# Edits to a nanobody against a Chloroflexota cysteine-rich secretory protein family member

The target is a cysteine-rich secretory protein family protein from Chloroflexota, or possibly one domain of it. The site spans a helical face, acidic at one end and rich in alanine further along, and an adjoining loop. All structures and binding effects here are predicted by computation rather than measured in a laboratory.

Target sequence: MPAAVSQPREFVSVEDRAVELLAAMNAARAQAGLEPLTWDSDLAAVALARAGDLIEHDYFDHYGPDGRSAFSELAARGIRYGLAGENLARNNYAEAKTVQAAFQGLMGSPGHRANILEPRFSRVGVAAVRAGRVWLYVTIFTD

Starting nanobody: DVQLQASGGGSVQAGGSLRLSCVASQNINIGFIMGWYRQVPGSQRERVALIGSGLTRYAGSVEGRFTISRDNAKNSIYLQMNNLKPEDSAVYYCRAFNLNTYWGQGTQVTVSS

Predicted complex (target, then binder):
């Protein structure tokens, strides 16, 4: 058995899955009578940085071991907002099913659903990353 | 269900232009991302361009030559293809998606040397 002790964690960003999750969220917003969220590349960069941090430091939470968060990342990048939110989803479904699983899980969680359906949010960035057999989705919302 | 009708294919000489059109049967402006894909026989269908929700993307092989656009009043998207090359020859399909995916019928583009 080869030892895996020295291998670093690796991940691949898969934009197609991020765009699909955005489309699913905007379908839900349309059903609720809300305007669609608009993709923002700066927020997508924050989402990707968050995904990397979650993987590199092996945690699944809005706050990292040293207090880092989506909010600290937004501040560090000079991104201005009146309201911001973060959704996190994780699953190990096949690529063809992972987005639907993530979306269904988020809508089934009251806090995550509240962010998706927040009328004050207008901008969004999504990162979809694959690390081994795990799919990780980070969504950053602002007004 | 959303129905998509693609059109505008044809034959042109290398360096020429074509404009593809895709009309949706109903309003897809909210909650859908639209795109163009292409396929040659024996290969997988590949993404050419996407538009929607403030996002525009192009395959690297077509960037700078192709332009995707959307006319919300006509429930339509377009693909303006300039400086066409023989390797752009394929059947082109439009797609509309959210959680569900809807495909148009293909329209053939043939570019001669």
């Amino acid at each position: 058995m080869p030892a895996a002790v020295s291998q670093p964690r690796e991940f691949v960003s898969v934009e197609d899955r991020a765009v699909e999750l955005l489309a699913a969220m905007n379908a839900a917003r349309a059903q609720a009578g809300l305007e669609p969220l608009t993709w923002d590349s700066d927020l997508a960069a924050v989402a990707l940085a968050r995904a990397g941090d979650l993987i590199e430091h092996d945690y699944f939470d809005h706050y990292g071991p040293d207090g880092r968060s989506a909010f600290s990342e937004l501040a560090a990048r000079g991104i201005r907002y009146g309201l911001a939110g973060e959704n996190l989803a994780r699953n190990n479904y096949a690529e063809a099913k992972t987005v639907q699983a993530a979306f269904q899980g988020l809508m089934g969680s009251p806090g995550h659903r509240a962010n998706i359906l927040e009328p004050r949010f207008s901008r969004v960035g999504v990162a979809a990353v694959r690390a081994g057999r795990v799919w990780l989705y980070v969504t950053i919302f602002t007004d | 269900d959303v129905q998509l009708q693609a059109s505008g294919g044809g034959s042109v000489q290398a360096g020429g232009s074509l404009r593809l059109s895709c009309v949706a049967s109903q309003n897809i402006n909210i909650g859908f991302i639209m795109g163009w894909y292409r396929q040659v026989p024996g290969s997988q269908r590949e993404r050419v361009a996407l538009i929607g929700s403030g996002l525009t993307r192009y395959a690297g092989s077509v960037e700078g030559r192709f332009t995707i656009s959307r006319d919300n009043a006509k429930n339509s998207i377009y693909l303006q293809m300039n400086n066409l090359k023989p390797e752009d020859s394929a059947v082109y399909y439009c797609r509309a998606f959210n959680l569900n995916t809807y495909w148009g019928q293909g329209t053939q583009v043939t570019v001669s040397s």

Numbering is sequential along each chain and follows no antibody scheme. Each mutant is compared with the reference, the best design so far, which is initially the starting nanobody.

## Mutant 1: Ile33 to Val, Gly54 to Phe, Arg95 to Ile

Changing Ile33 to Val, Gly54 to Phe and Arg95 to Ile is predicted to weaken binding greatly. In the reference, Ile33 in CDR1 rests on target Val19 and Ala23, Gly54 in CDR2 grazes target Thr38 and Trp39, and Arg95 in CDR3 forms a salt bridge with target Glu20. The mutant cannot be placed reliably, and no single edit can be blamed.

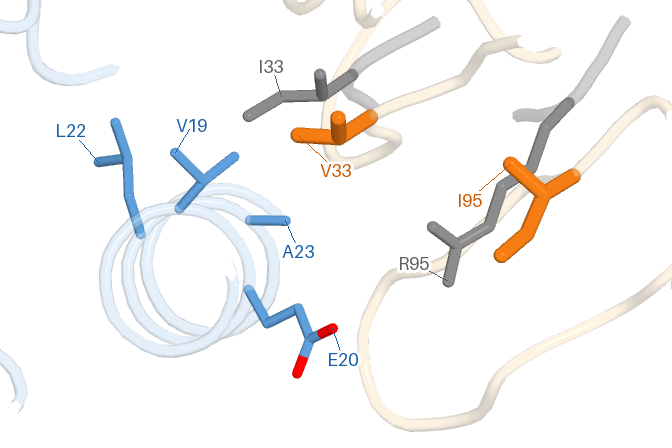
Ile33 to Val and Arg95 to Ile, with old side chains in gray, new ones in orange, and target Val19, Glu20, Leu22 and Ala23 in blue. These views use one predicted model apiece and draw its polar contacts as dashes; a bond that most other predictions lack is treated as absent in the text.

## Mutant 2: Leu99 to Tyr

Leu99 to Tyr leaves computed binding about the same and is not kept. This CDR3 leucine lies against target Ala24 and Phe103, whereas tyrosine meets target Ala27 and hydrogen-bonds to Gln31, apparently an even trade.

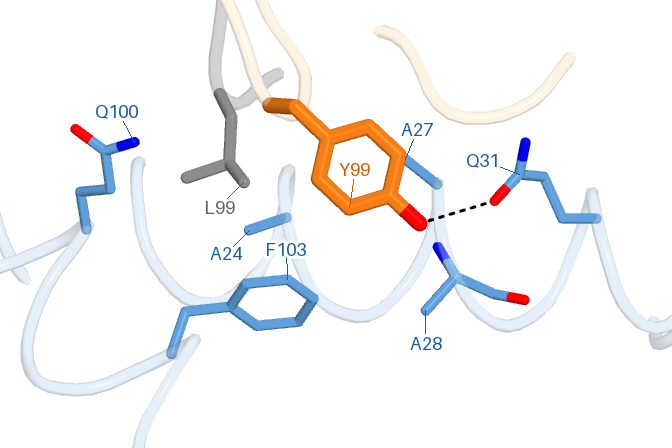
Leu99 to Tyr, with target Ala24, Ala27, Gln31 and Phe103.

## Mutant 3: Ile33 to Trp

With Ile33 to Trp, predicted binding is much weaker. Tryptophan keeps the contacts with target Val19 and Ala23 and adds Leu22. Binder Ser53, however, loses its packing on target Leu22 and its hydrogen bond to Asn26, bonding instead to the Leu37 backbone. The large ring may crowd the neighbouring CDR2.

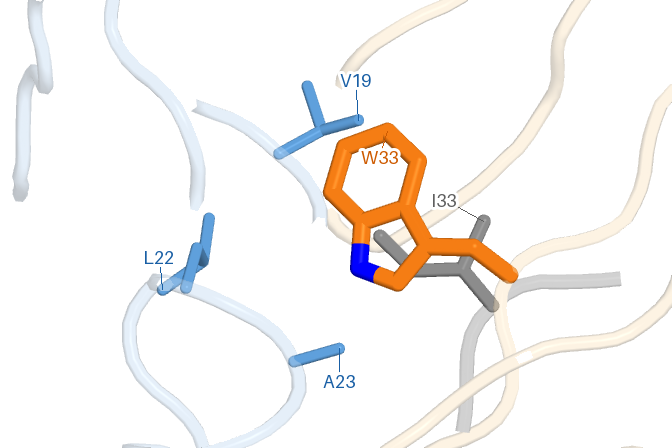
Ile33 to Trp, with target Val19, Leu22 and Ala23.

## Mutant 4: Gly31 to Tyr, Phe97 to Leu, Asn98 to Ile

The mutant combining Gly31 to Tyr, Phe97 to Leu and Asn98 to Ile scores below the reference. In CDR1, where glycine makes little contact, tyrosine reaches target Asn26, Ala30 and Pro36 and hydrogen-bonds to the Leu34 backbone. In CDR3, Leu97 only brushes target Val19, Glu20 and Ala23, which phenylalanine covers, and Ile98 loses asparagine's contact with target Ala27. The losses may outweigh the gains.

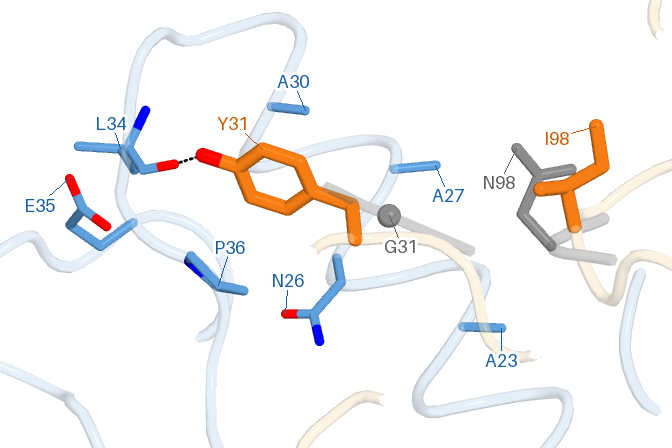
Gly31 to Tyr and Asn98 to Ile, with target Asn26, Ala27, Ala30, Leu34 and Pro36.

## Mutant 5: Gly31 to Leu

Computed binding goes down with Gly31 to Leu. Glycine skims target Ala23, Asn26 and Ala27, while leucine settles against target Ala30. This added contact does not explain the decline.

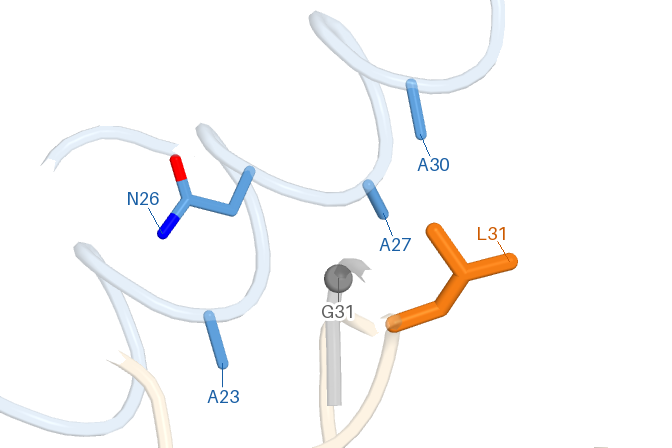
Gly31 to Leu, with target Ala23, Asn26, Ala27 and Ala30.

## Mutant 6: Ile30 to Leu, Leu55 to Phe, Leu99 to Ser

Together, Ile30 to Leu, Leu55 to Phe and Leu99 to Ser are predicted to weaken binding. Position 30 stays marginal, Phe55 adds target Val19 to the existing Trp39 contact, and the small, polar Ser99 gives up target Ala24 and Phe103. Binder Arg47 also loses its salt bridge to target Glu15, and binder Ser53 exchanges target Leu22 and Asn26 for the Leu37 backbone. Any of these losses could contribute.

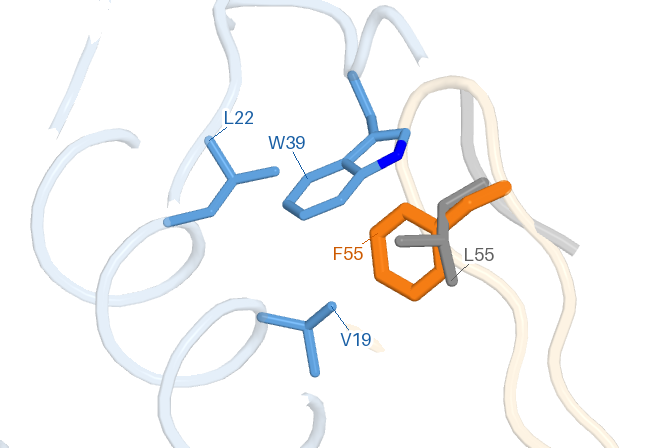
Leu55 to Phe, with target Val19, Leu22 and Trp39.

## Mutant 7: Arg57 to His

Arg57 to His scores far below the reference. This CDR2 arginine lies along target Glu15 and forms a salt bridge with it, and the mutant has no dependable binding geometry. Histidine, shorter and mostly uncharged, probably cannot sustain that pairing.

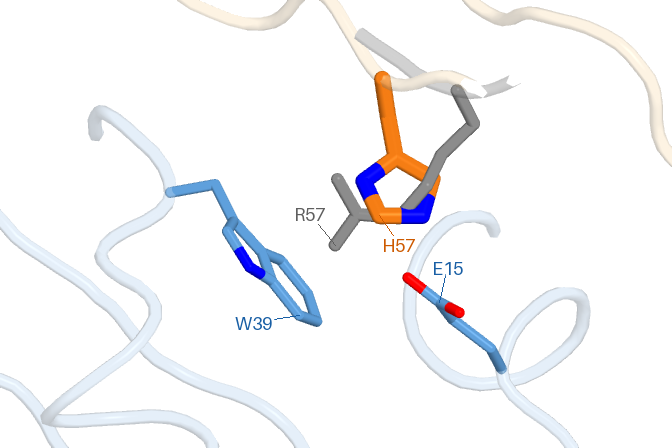
Arg57 to His, with target Glu15 and Trp39.

## Mutant 8: Gly54 to Val

Predicted binding is weaker with Gly54 to Val. The nanobody shifts, leaving valine in faint contact with target Leu22 and Leu37. Binder Ser53 loses target Leu22, Asn26 and its backbone-to-backbone hydrogen bond with Trp39. Binder Ile33 and Phe97 gain target Glu20 and Val99, respectively, but binder Arg95 approaches the like-charged target Arg17. A branched side chain seems to pry CDR2 from the target loop.

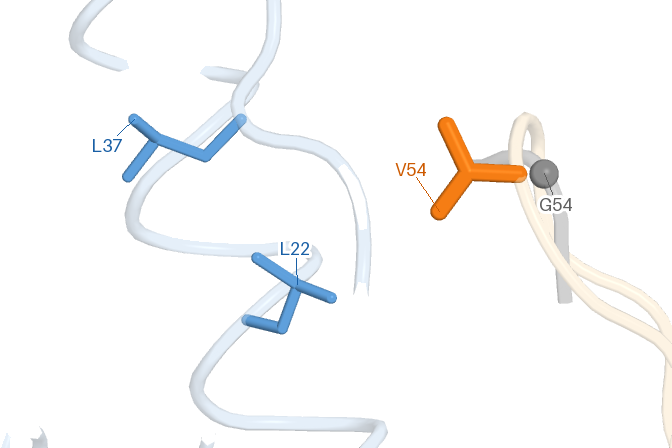
Gly54 to Val, with the old binder laid onto the new pose beside target Leu22 and Leu37.

## Mutant 9: Gly54 to Ile

Computed binding goes down sharply with Gly54 to Ile. No reliable pose emerges, so the new contacts are unknown. Together with the valine and phenylalanine mutants, this suggests that the position beside target Thr38 and Trp39 needs glycine's small size or backbone freedom.

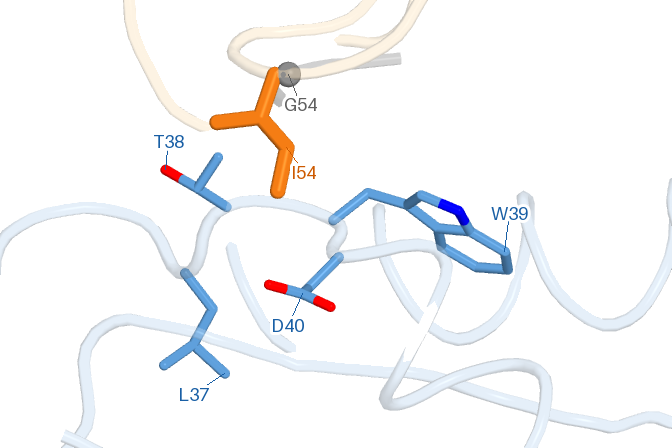
Gly54 to Ile, laid onto the reference pose beside target Leu37, Thr38, Trp39 and Asp40.

## Mutant 10: Ile30 to Arg, Ser53 to Pro, Leu99 to Ile

Changing Ile30 to Arg, Ser53 to Pro and Leu99 to Ile is predicted to strengthen binding, and this mutant becomes the reference. Unlike the marginal isoleucine, Arg30 lies against target Glu35, forms a salt bridge with it and hydrogen-bonds to the Leu34 backbone. Pro53 trades target Leu22 and Asn26 for Pro36 while keeping the backbone bond to Trp39. Ile99 retains target Ala24 and Phe103 and adds Gln100. This comparison cannot divide the credit among the edits.

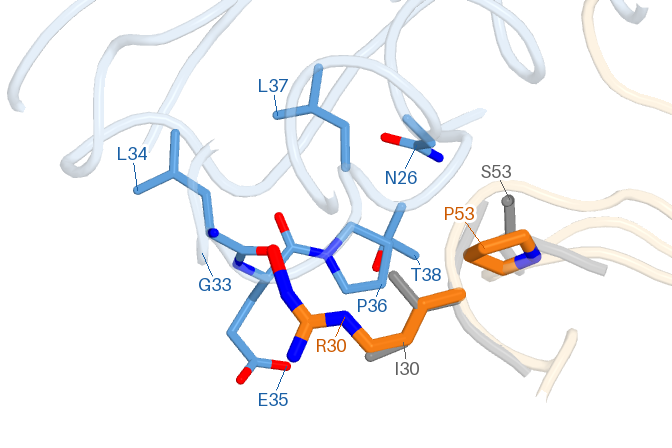
Ser53 to Pro and Ile30 to Arg, with target Asn26, Leu34, Glu35 and Pro36.

## Mutant 11: Arg30 to Gln

Arg30 to Gln scores about level with the reference, so arginine stays. Glutamine rests on target Ala30 and gives up the links to Glu35 and Leu34. The salt bridge may be worth little, as is common where water competes for the charges.

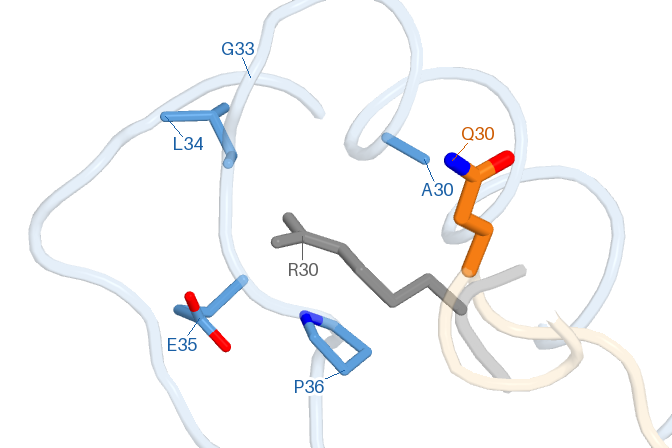
Arg30 to Gln, with target Ala30, Leu34 and Glu35.

## Mutant 12: Arg30 to Ile

Reverting Arg30 to Ile leaves predicted binding essentially unchanged, and the reference stands. Isoleucine makes no lasting target contact, so arginine's interactions appear dispensable. The gain in mutant 10 therefore probably comes from binder Pro53, Ile99 or both.

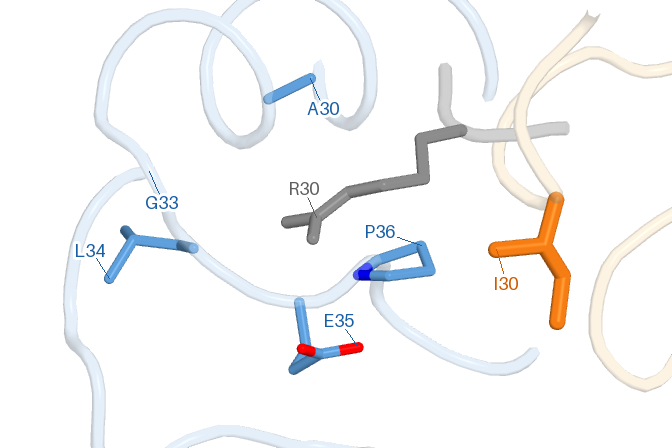
Arg30 to Ile, with target Ala30, Leu34 and Glu35.

## Mutant 13: Gly31 to Phe, Ile33 to Phe, Arg57 to Phe

With Gly31 to Phe, Ile33 to Phe and Arg57 to Phe, predicted binding is far weaker. Phe31 gains packing on target Asn26, Ala30 and Pro36, and Phe33 adds target Leu22, but Phe57 cannot form the salt bridge to target Glu15. Binder Arg30 and Pro53 also lose target Leu34 and Pro36, respectively. The missing charge and the bulk at position 33 are both plausible causes, given mutants 7 and 3.

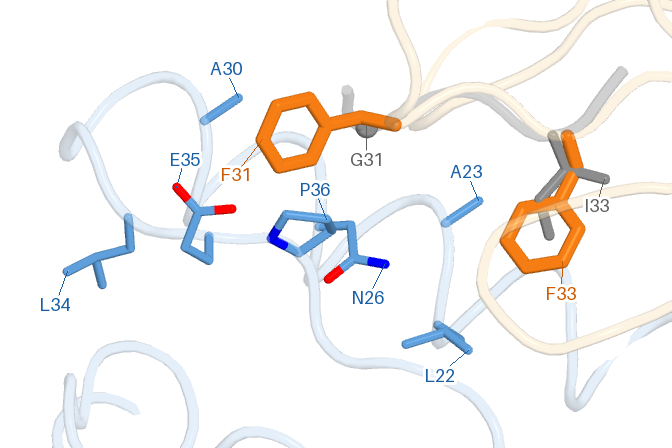
Ile33 to Phe and Gly31 to Phe, with target Leu22, Ala23, Asn26, Ala30 and Pro36.

## Mutant 14: Gly31 to Tyr

Computed binding goes up with Gly31 to Tyr, and the edit is carried forward. Where glycine offers little, the ring covers target Asn26, Ala30 and Pro36, and the residue hydrogen-bonds to the target Leu34 backbone. Binder Arg30 gives up its own bond there and takes over from binder Pro53 against target Pro36. Packing combined with a hydroxyl, which leucine and phenylalanine lack, may explain the benefit. The decline in mutant 4 thus likely reflects its CDR3 edits, although the background differs.

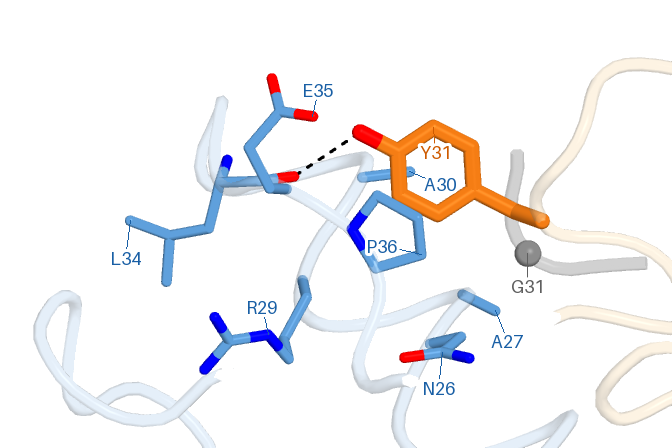
Gly31 to Tyr, with target Asn26, Ala30, Leu34 and Pro36.

## Mutant 15: Ile33 to Phe, Leu55 to Val, Asn98 to Gly

The combination of Ile33 to Phe, Leu55 to Val and Asn98 to Gly scores far below the reference. Beforehand, Ile33 contacts target Val19, Leu22 and Ala23, Leu55 spans target Val19 and Trp39, and Asn98 meets target Ala27. Crowding at position 33 and lost packing elsewhere could both matter, but the mutant's placement is too uncertain to tell.

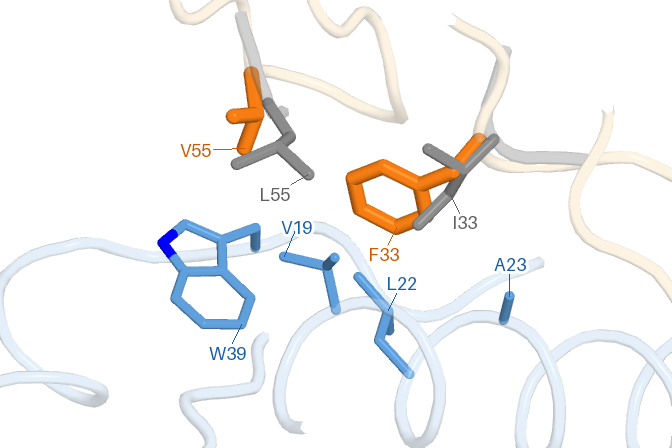
Ile33 to Phe and Leu55 to Val, laid onto the reference pose beside target Val19, Leu22, Ala23 and Trp39.

## Mutant 16: Tyr31 to Gly, Pro53 to Ser, Asn98 to Asp

Tyr31 to Gly, Pro53 to Ser and Asn98 to Asp are jointly predicted to weaken binding. Tyrosine's packing and hydrogen bond disappear, and binder Ile33 loses target Leu22. Ser53 regains target Leu22 and Asn26, while Asp98 keeps target Ala27. Removing tyrosine probably contributes, given mutant 14, but the other edits are not isolated.

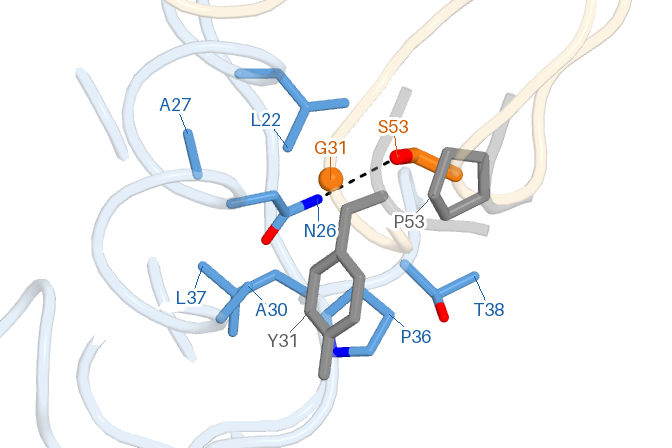
Pro53 to Ser and Tyr31 to Gly, with target Leu22, Asn26, Ala30 and Pro36.

## Mutant 17: Leu55 to Phe

Leu55 to Phe makes predicted binding weaker. Both side chains sit against target Val19 and Trp39, and binder Ile99 gains contact with target Gln100, so the contacts offer no clear explanation. The rigid ring may simply fit less comfortably than leucine.

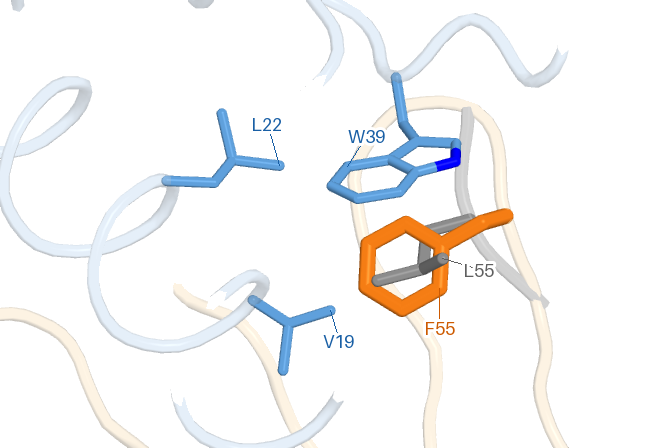
Leu55 to Phe, with target Val19, Leu22 and Trp39.

## Mutant 18: Phe97 to Met

Phe97 to Met scores above the reference and is kept. Methionine holds target Val19 but releases Glu20 and Ala23, and binder Asn98 leaves target Ala27. In exchange, binder Tyr37 in the framework packs against and hydrogen-bonds to target Asp16, and binder Leu50 reaches target Val19. The slimmer, flexible side chain may let these neighbours settle closer to the helix.

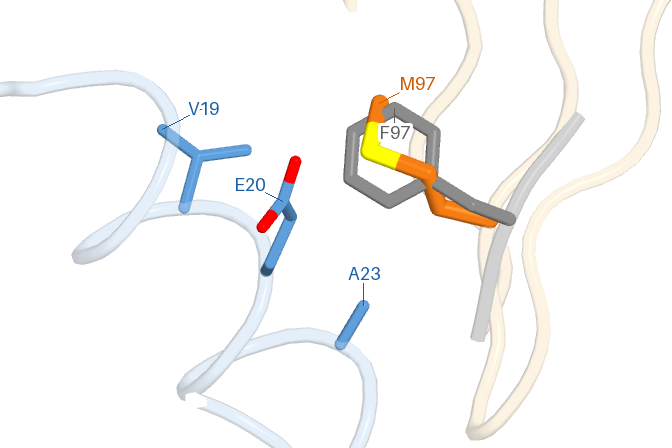
Phe97 to Met, with target Val19, Glu20 and Ala23.

## The final design: Ile30 to Arg, Gly31 to Tyr, Ser53 to Pro, Phe97 to Met, Leu99 to Ile

Mutant 18 is the best design overall, adding Met97 to the edits from mutants 10 and 14. Its predicted binding is much stronger than that of the starting nanobody, and its interface is modelled with confidence.

Final nanobody: DVQLQASGGGSVQAGGSLRLSCVASQNINRYFIMGWYRQVPGSQRERVALIGPGLTRYAGSVEGRFTISRDNAKNSIYLQMNNLKPEDSAVYYCRAMNINTYWGQGTQVTVSS

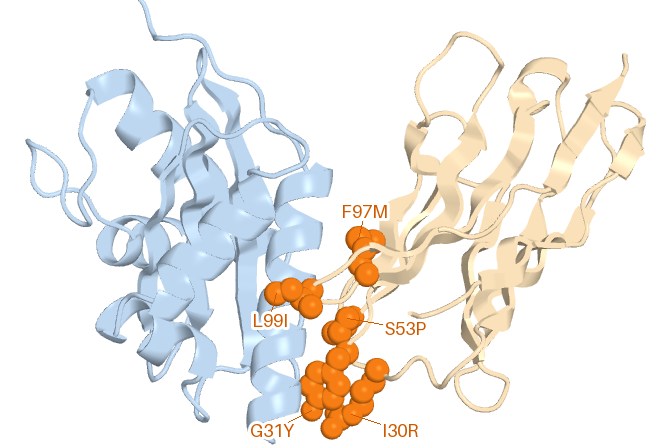
The whole final complex, with the target in pale blue, the binder in pale orange and side chains that differ from the start as orange spheres.

## What this target wants from a binder

At the acidic end of the helix, the predictions favor long, positive side chains. Binder Arg47 pairs with target Glu15 and Asp16, binder Arg57 with Glu15, and binder Arg95 with Asp16 and Glu20. Of these, only Arg57 is edited alone, at a large predicted cost. By contrast, the salt bridge from binder Arg30 to target Glu35 appears optional.

Around target Val19, the predictions favor medium-sized nonpolar side chains: binder Ile33, Leu55 and Met97, supported by Leu50 and by Tyr37 on nearby target Asp16. The aromatic alternatives tried at positions 33, 55 and 97 all score lower. Binder Ile99 supplies nonpolar contact with target Phe103, at a position that seems more tolerant.

Along the target loop, the predictions favor binder Tyr31, which both packs and hydrogen-bonds, and a CDR2 that keeps Gly54 and the backbone bond from position 53 to target Trp39. Proline preserves that bond, though its own benefit is not isolated. The changes to avoid are branched or bulky side chains at binder position 54, large rings around target Val19, leucine at binder position 31, and loss of the charge on binder Arg57.